Researcher: The target is Thoeris protein ThsB TIR-like domain-containing protein.

Target sequence: MATTRHKVFVSFHEKDRKYRKLFAEGMGADVVDKSVGDGDIDPDLKVDTTRGKISDEFIADATVTVVLVGRCTWQRKHVDWEIGSSLRDTRRNSRCGMIGILLPTHADFGKPKFRESLVPPRLADNAGWDGSFAKIYDWPDPWNTGTVRRWIHAAFGRRDTIVPDNSRRQFGHNRSGSCGKGWTD

Starting minibinder: MSEEDLKWLSENEQRELRHELRRLERLRKNGPNGEYTEEDERRYEELKRIERAAGPKWLSDLFDVERP

Modelled complex:
């Protein structure tokens, strides 16, 4: 039986745009052709307003968000904002399912475990154990669209059965310093 | 839960408790917002006792990458 296809929003660091392009080539029409860039959102808006605008204008009709996790992705404010919008559940904007995909450039790519401080903190709050809302996978090598579609379908199912943790304070600015240092609470 | 109970919990179960504690810490620090209850405070104190008993093992920051 073929896996049901879902519309997907992709969150990523600008440095990883080549992987975003490869992802879109592999997934085709499944991918929403939008991403939040610098200057797209007024930084002075309230958290809920920011999340509503991202849901309306960028996530659009996607039902699953895929976070491409490269070396420095954890530092990016707009990635945190996109995750926060994806986990939000309102009458106007339903919650998205979520997965993370470690890119080959990530320090923990190919390992059985990832270090939580090297992935976006809001993703880390929700991934990496049985029963977590989101799951973290390695970028497929070789690329396999069917595998990625199965991951996305499973995430779609979790959006209605598991309540994510969206309690973390939203990033106010990009983080800085060495990407390999990771974040601290 | 007692300190002795920790050695019977799987690594995965301990990670769930650790995430619950971190969530409660964030809510507790946010100050009055009406969402943090007396039951949350009791749970927080229970999890803090577990944290003290677990030591470095509880502080593991390694989480599962899913198999393909």
């Amino acid at each position: 039986m073929a896996t049901t296809r879902h519309k997907v929003f992709v969150s990523f660091h600008e440095k990883d745009r080549k992987y975003r392009k490869l992802f879109a080539e592999g997934m085709g029409a499944d991918v929403v052709d939008k991403s939040v860039g610098d200057g797209d959102i007024d930084p002075d808006l309230k958290v809920d307003t920011t999340r509503g605008k991202i849901s309306d204008e960028f996530i659009a009709d996607a039902t699953v968000t895929v976070v491409l996790v490269g070396r420095c992705t954890w530092q990016r404010k707009h990635v945190d904002w996109e995750i926060g919008s994806s986990l939000r559940d309102t009458r106007r904007n339903s919650r998205c399912g979520m997965i993370g995909i470690l890119l080959p450039t990530h320090a923990d790519f190919g390992k059985p475990k990832f270090r939580e401080s090297l992935v976006p903190p809001r993703l880390a709050d929700n991934a990496g154990w049985d029963g977590s809302f989101a799951k973290i996978y390695d970028w497929p090598d070789p690329w396999n669209t069917g595998t990625v579609r199965r991951w996305i379908h499973a995430a779609f199912g979790r959006r209605d059965t598991i309540v994510p943790d969206n309690s973390r304070r939203q990033f106010g600015h990009n983080r800085s310093g060495s990407c390999g240092k990771g974040w601290t609470d | 839960m007692s300190e002795e109970d920790l050695k019977w919990l799987s690594e995965n179960e301990q990670r769930e408790l650790r995430h619950e504690l971190r969530r409660l810490e964030r809510l507790r620090k946010n100050g009055p917002n009406g969402e943090y209850t007396e039951e949350d405070e009791r749970r927080y104190e229970e999890l803090k006792r577990i944290e003290r008993a677990a030591g470095p093992k509880w502080l593991s920051d390694l989480f599962d990458v899913e198999r393909p």

Modeller: All structures and binding changes here are computed predictions, not experimental observations.

Researcher: In the first round, how should the binder with Arg22→Gln + Arg23→Gln rank against the starting design, our baseline?

Modeller: Far below it in predicted binding. On binder helix 2, Arg22 forms salt bridges with target Glu116 and Asp185, despite lying near the target's positive Arg168, and binder Arg23 rests against target Asp165. The variant has no reliably placed complex. Removing positive charge beside these acidic residues is a plausible cause, though the two mutations cannot be judged separately.

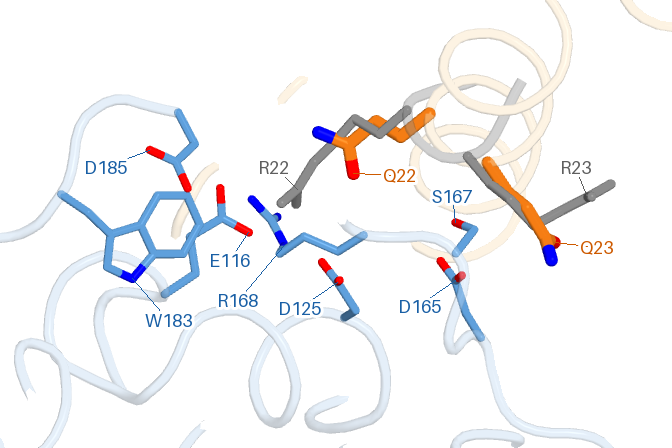
Binder Arg22→Gln + Arg23→Gln, with old side chains in gray, new ones in orange, and target residues including Glu116, Asp165 and Asp185 in blue. Dashes in these pictures mark polar contacts in a single prediction; the text goes by what most predictions agree on, which may be fewer bonds.

Researcher: Consider Glu11→Arg + Arg15→Glu. Does it raise, lower or preserve binding?

Modeller: It is predicted to lower it sharply. In helix 2, binder Glu11 forms a salt bridge with target Lys113, while binder Arg15 puts a like charge near that lysine. Swapping the charges might seem an even trade, but no dependable binding arrangement emerges. That suggests the placement of the charges matters, beyond their sum.

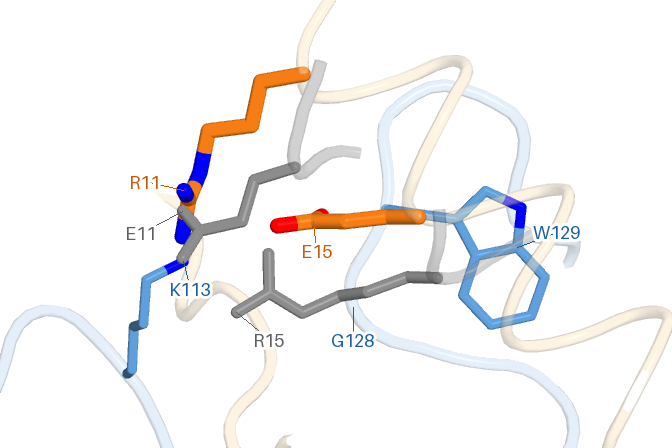
Binder Glu11→Arg + Arg15→Glu, with target Lys113, Gly128 and Trp129.

Researcher: How does Arg26→Leu + Phe63→Tyr stack up against the baseline?

Modeller: Far behind, by prediction. Binder Arg26, in helix 2, makes salt bridges with target Asp125 and Asp165 and a hydrogen bond to Ser167, none of which a leucine side chain can supply. Binder Phe63, in helix 4, nestles against target Phe114, Glu116, Gly128 and Trp129, where an added hydroxyl might fit poorly. The variant's placement is uncertain, and either mutation could be responsible.

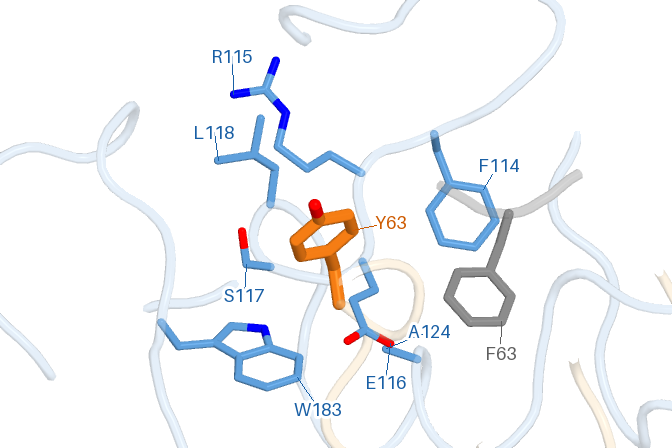
Binder Phe63→Tyr, with the variant overlaid on the earlier pose near target Phe114, Glu116 and Leu118.

Researcher: Is His19→Arg + Leu62→Ala harmful or helpful?

Modeller: Harmful, the prediction suggests. Binder His19, in helix 2, lies against target Asp125 and Trp129. Arginine keeps those contacts, adding salt bridges to target Glu116 and Asp125 and a hydrogen bond to the Ala124 backbone. In helix 4, binder Leu62 touches target Lys113 and Arg115, whereas alanine reaches only Lys113. The lost packing may outweigh the new bonds, or arginine may carry a cost the contacts do not reveal.

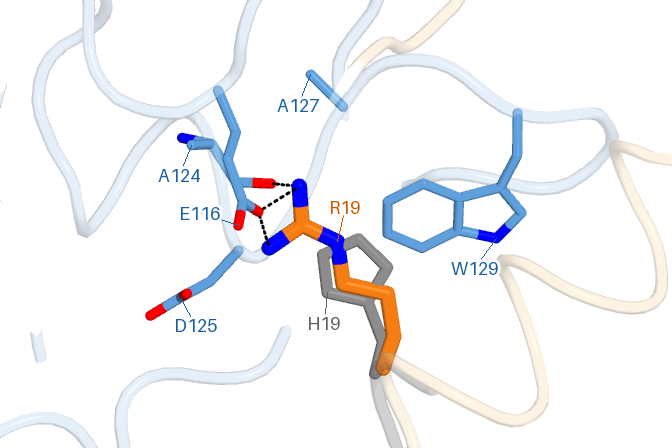
Binder His19→Arg, with target Glu116, Ala124, Asp125 and Trp129.

Researcher: Does Leu27→Asp + Asp61→Gln outperform the baseline?

Modeller: No, it is expected to bind far less well. Binder Leu27, in helix 2, only grazes target Ser167. Binder Asp61, in helix 4, sits against target Arg115 and Glu116 and pairs backbones with the latter. The variant cannot be placed with confidence, so its contacts are unknown. A new carboxylate near the acidic patch that holds binder Arg26 is one possible liability.

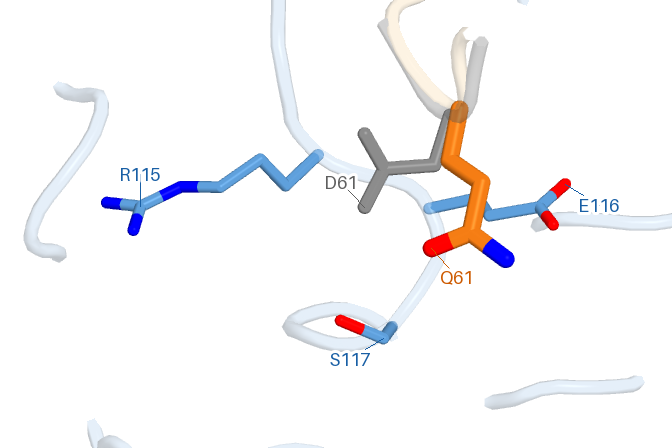
Binder Asp61→Gln, with target Arg115, Glu116 and Ser117.

Researcher: Where should Arg67→Lys rank relative to the baseline?

Modeller: Above it in predicted binding, so it becomes the new baseline. In the binder's terminal loop, Arg67 merely brushes target Tyr137. Lysine forms a salt bridge with target Asp138, hydrogen-bonds to the backbones of Asp108 and Lys111, and lies along Lys111 through Phe114. Its compact charged tip may fit where arginine's broad one cannot.

The pose also shifts, moving the backbone pairing along by two residues. Binder Lys67, Val65 and Phe63 now pair with target Pro112, Phe114 and Glu116, respectively, and binder Asp61 loses its backbone bond. Binder Arg15 leaves target Lys113 for Gly128, while binder Asn12 loses its bond to the target Asp130 backbone. The gain may reflect this whole rearrangement.

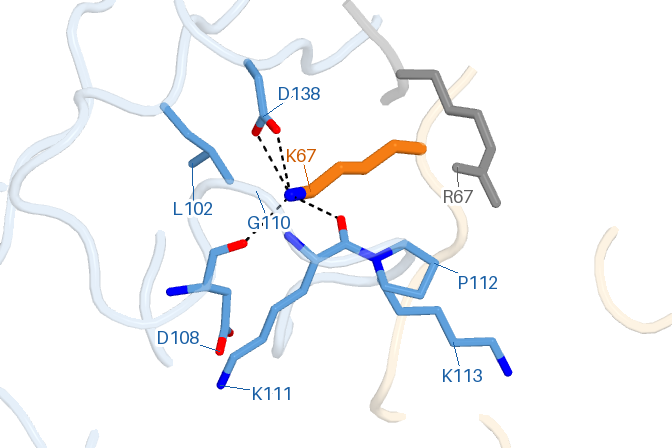
Binder Arg67→Lys, with the old binder overlaid on the new pose near target Asp108, Lys111, Pro112 and Asp138.

Researcher: Take Glu16→Lys + Phe63→Ile. Does binding rise, fall or hold?

Modeller: Predicted binding holds, and the baseline stays. In helix 2, binder residue 16 leans on target Trp129 with either charge, perhaps through the hydrocarbon stem both side chains share. Binder residue 63 now holds target Glu116 through a backbone hydrogen bond, which isoleucine also makes.

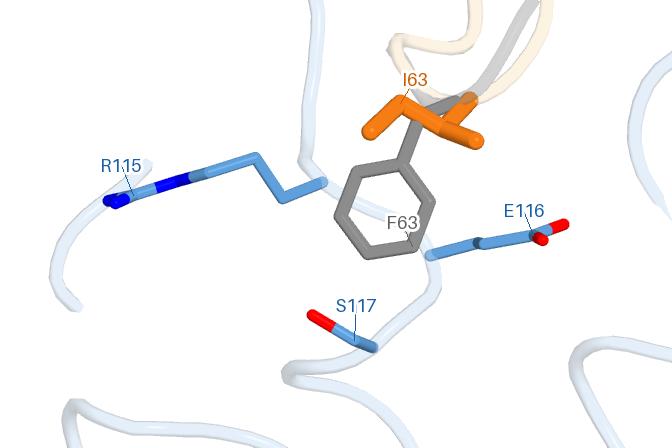
Binder Phe63→Ile, with target Arg115, Glu116 and Ser117.

Researcher: How does His19→Arg + Val65→Tyr compare with the baseline?

Modeller: It falls far behind in the prediction, with no trustworthy bound structure. Val65, on the binder's strand, fits against target Phe114, Glu116 and Gly128, where tyrosine may be too bulky. Binder His19, against target Asp125 and Trp129, has now become arginine in two losing pairs, so that mutation may contribute too.

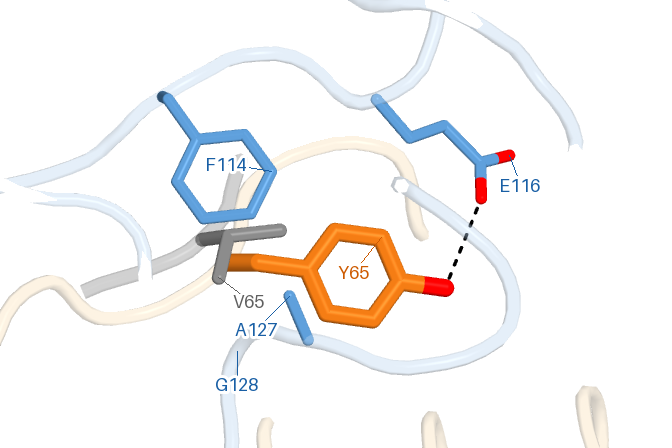
Binder Val65→Tyr, with target Phe114, Glu116, Ala127 and Gly128.

Researcher: Does Arg23→Phe + Asp64→Glu help or harm?

Modeller: It appears to harm predicted binding. Binder Phe23 keeps arginine's contact with target Asp165 and adds Ser167. On the strand, binder Glu64 keeps target Lys113 and also reaches Arg115, while binder Asn12 regains its bond to the target Asp130 backbone. These added contacts do not explain the decline, though losing positive charge near Asp165 might.

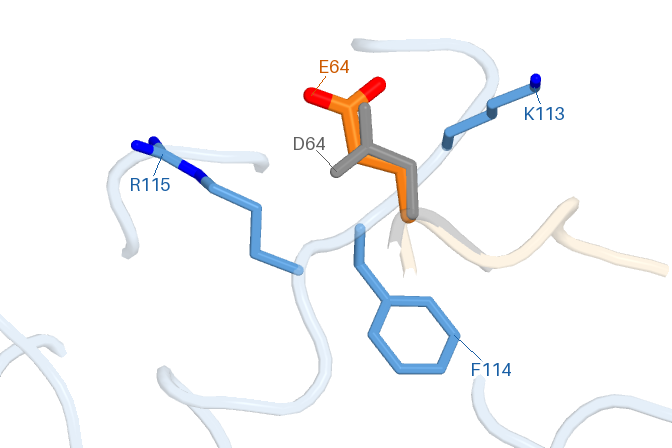
Binder Asp64→Glu, with target Lys113, Phe114 and Arg115.

Researcher: Does Glu11→Met + Leu27→Ile beat the baseline?

Modeller: No, they are predicted to perform alike, so neither mutation is kept. Binder Met11 gives up the salt bridge to target Lys113 and finds no lasting contact. Binder Leu27 rests on target Ser167 in this baseline, but isoleucine only skims it. Binder Asn12 gains a hydrogen bond to target Asp130, which may compensate, or the lost contacts may matter little.

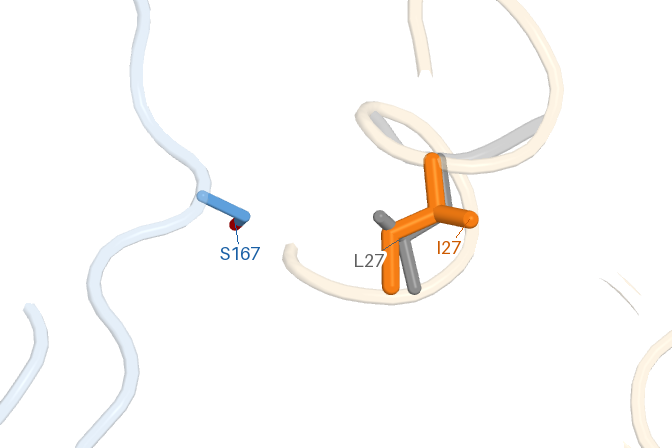
Binder Leu27→Ile, with target Ser167.

Researcher: How should Asn12→Ser + Phe63→Leu be ranked?

Modeller: Above the baseline in computed binding, and both mutations carry forward. In helix 2, binder Asn12 has only glancing contact with the target loop from Gly128 to Asp130. Serine settles against Trp129 and hydrogen-bonds to both the backbone and side chain of Asp130, suggesting that a short hydroxyl side chain suits this loop. Binder Leu63 keeps the backbone bond to target Glu116 and adds packing against it. Either mutation, or both, could supply the gain.

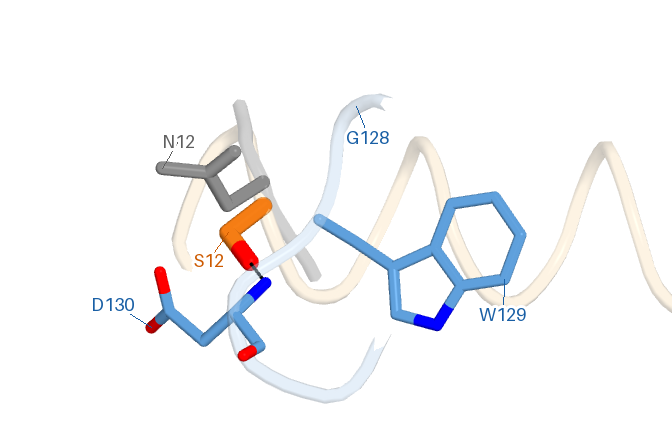
Binder Asn12→Ser, with target Gly128, Trp129 and Asp130.

Researcher: Consider Arg26→Gln + Lys67→His. Is binding raised, lowered or preserved?

Modeller: Greatly lowered, according to the prediction, and the binder adopts a different pose. Binder Gln26 loses arginine's salt bridges to target Asp125 and Asp165 and only brushes Lys135 and Tyr137. Binder His67 has no persistent contact, giving up lysine's network around target Asp108, Lys111 and Asp138. The pair probably removes two charged anchors at once.

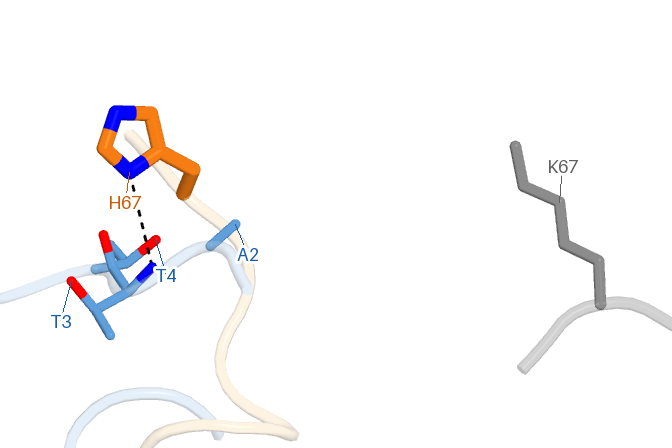
Binder Lys67→His, with the old binder overlaid on the new pose and target Ala2, Thr3 and Thr4 shown.

Researcher: How does Glu3→Ala + Arg15→Gln measure up?

Modeller: Ahead in predicted binding, making it the new baseline. Binder residue 3, in helix 1, has no stable target contact in either form, and binder residue 15 rests on target Gly128 both before and after. Elsewhere, binder His19 gains a hydrogen bond to the target Ala124 backbone, and binder Pro68 meets target Lys135. The benefit may be indirect, since contacts at the mutated positions do not account for it.

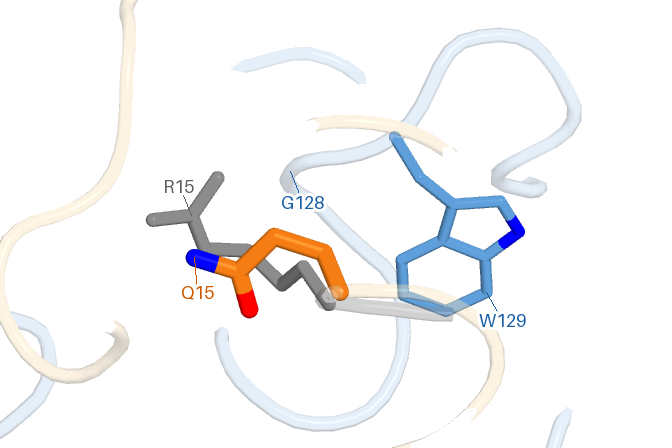
Binder Arg15→Gln, with target Gly128 and Trp129.

Researcher: Is Ser12→His + Gln15→Val helpful or harmful?

Modeller: Very harmful to modelled binding. Binder His12 retains serine's hydrogen bonds to target Asp130, but binder Val15 hardly reaches target Gly128, where glutamine sits closely. Binder Leu63 and Pro68 lose their packing against target Glu116 and Lys135, respectively, although binder His19 gains a hydrogen bond to that glutamate. Valine's short, branched shape is less suited to a helix, and histidine is bulkier than serine, so either might disturb the fit.

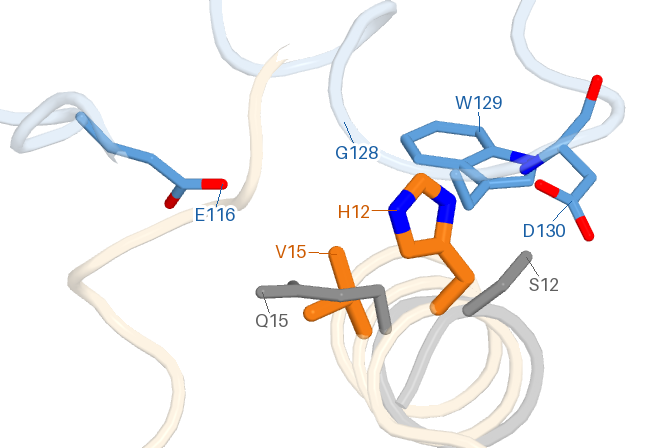
Binder Ser12→His + Gln15→Val, with target Glu116, Gly128, Trp129 and Asp130.

Researcher: Does Arg18→His + Arg26→His outperform the baseline?

Modeller: No, it is predicted to underperform by a wide margin. In helix 2, binder Arg18 forms a salt bridge with target Glu116, while binder Arg26 bridges target Asp125 and Asp165. Histidine is shorter and mostly neutral, so it probably cannot sustain these interactions, though there is no reliable variant complex to inspect.

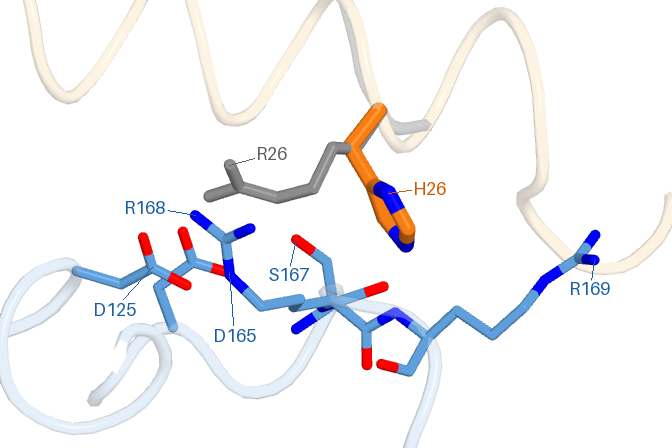
Binder Arg26→His, with the variant overlaid on the earlier pose near target Asp125, Asp165, Ser167 and Arg168.

Researcher: Which design is best overall?

Modeller: The one carrying Glu3→Ala + Asn12→Ser + Arg15→Gln + Phe63→Leu + Arg67→Lys. It is predicted to bind far better than the starting design, and its interface is modelled with confidence.

Final sequence: MSAEDLKWLSESEQQELRHELRRLERLRKNGPNGEYTEEDERRYEELKRIERAAGPKWLSDLLDVEKP

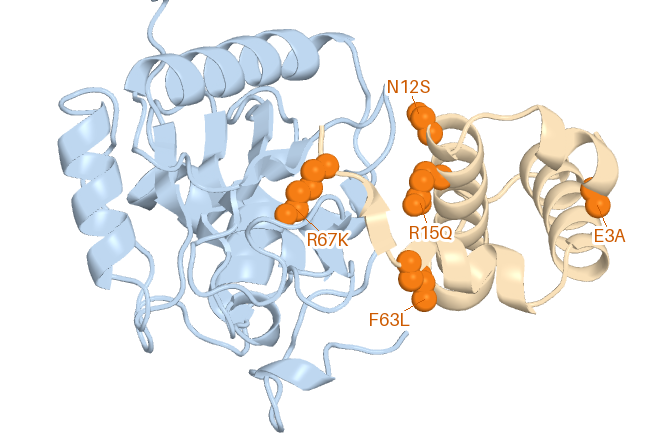
The whole final complex, with the target in pale blue, the binder in pale orange, and side chains that differ from the start as orange spheres.

Researcher: What does this target want from a binder?

Modeller: The predictions favor a helix and an extended tail working together. In the tail, binder residues 63, 65 and 67 pair backbones with target Glu116, Phe114 and Pro112. Lysine at 67, reaching target Asp138 and nearby backbone, is the only improvement isolated by a single mutation. The favored tail also has a compact valine at 65 and leucine at 63, which needs no aromatic ring in this pose.

On helix 2, the predictions favor long, positive side chains facing the target's acids: binder Arg18 at target Glu116, Arg23 at Asp165, and Arg26 at Asp125 and Asp165. Binder Ser12, Gln15 and His19 provide polar side chains along target Ala124 to Asp130. Binder positions 11 and 16 look more tolerant, as does isoleucine at 27.

They argue against neutralizing the arginines facing the acidic patch, especially binder Arg26, and against swapping the charges at 11 and 15. Tyrosine at 65, arginine at 19, and histidine at 12 with valine at 15 also look unfavorable. Each warning comes from paired mutations, so individual blame remains uncertain, and extra contacts alone do not ensure better predicted binding.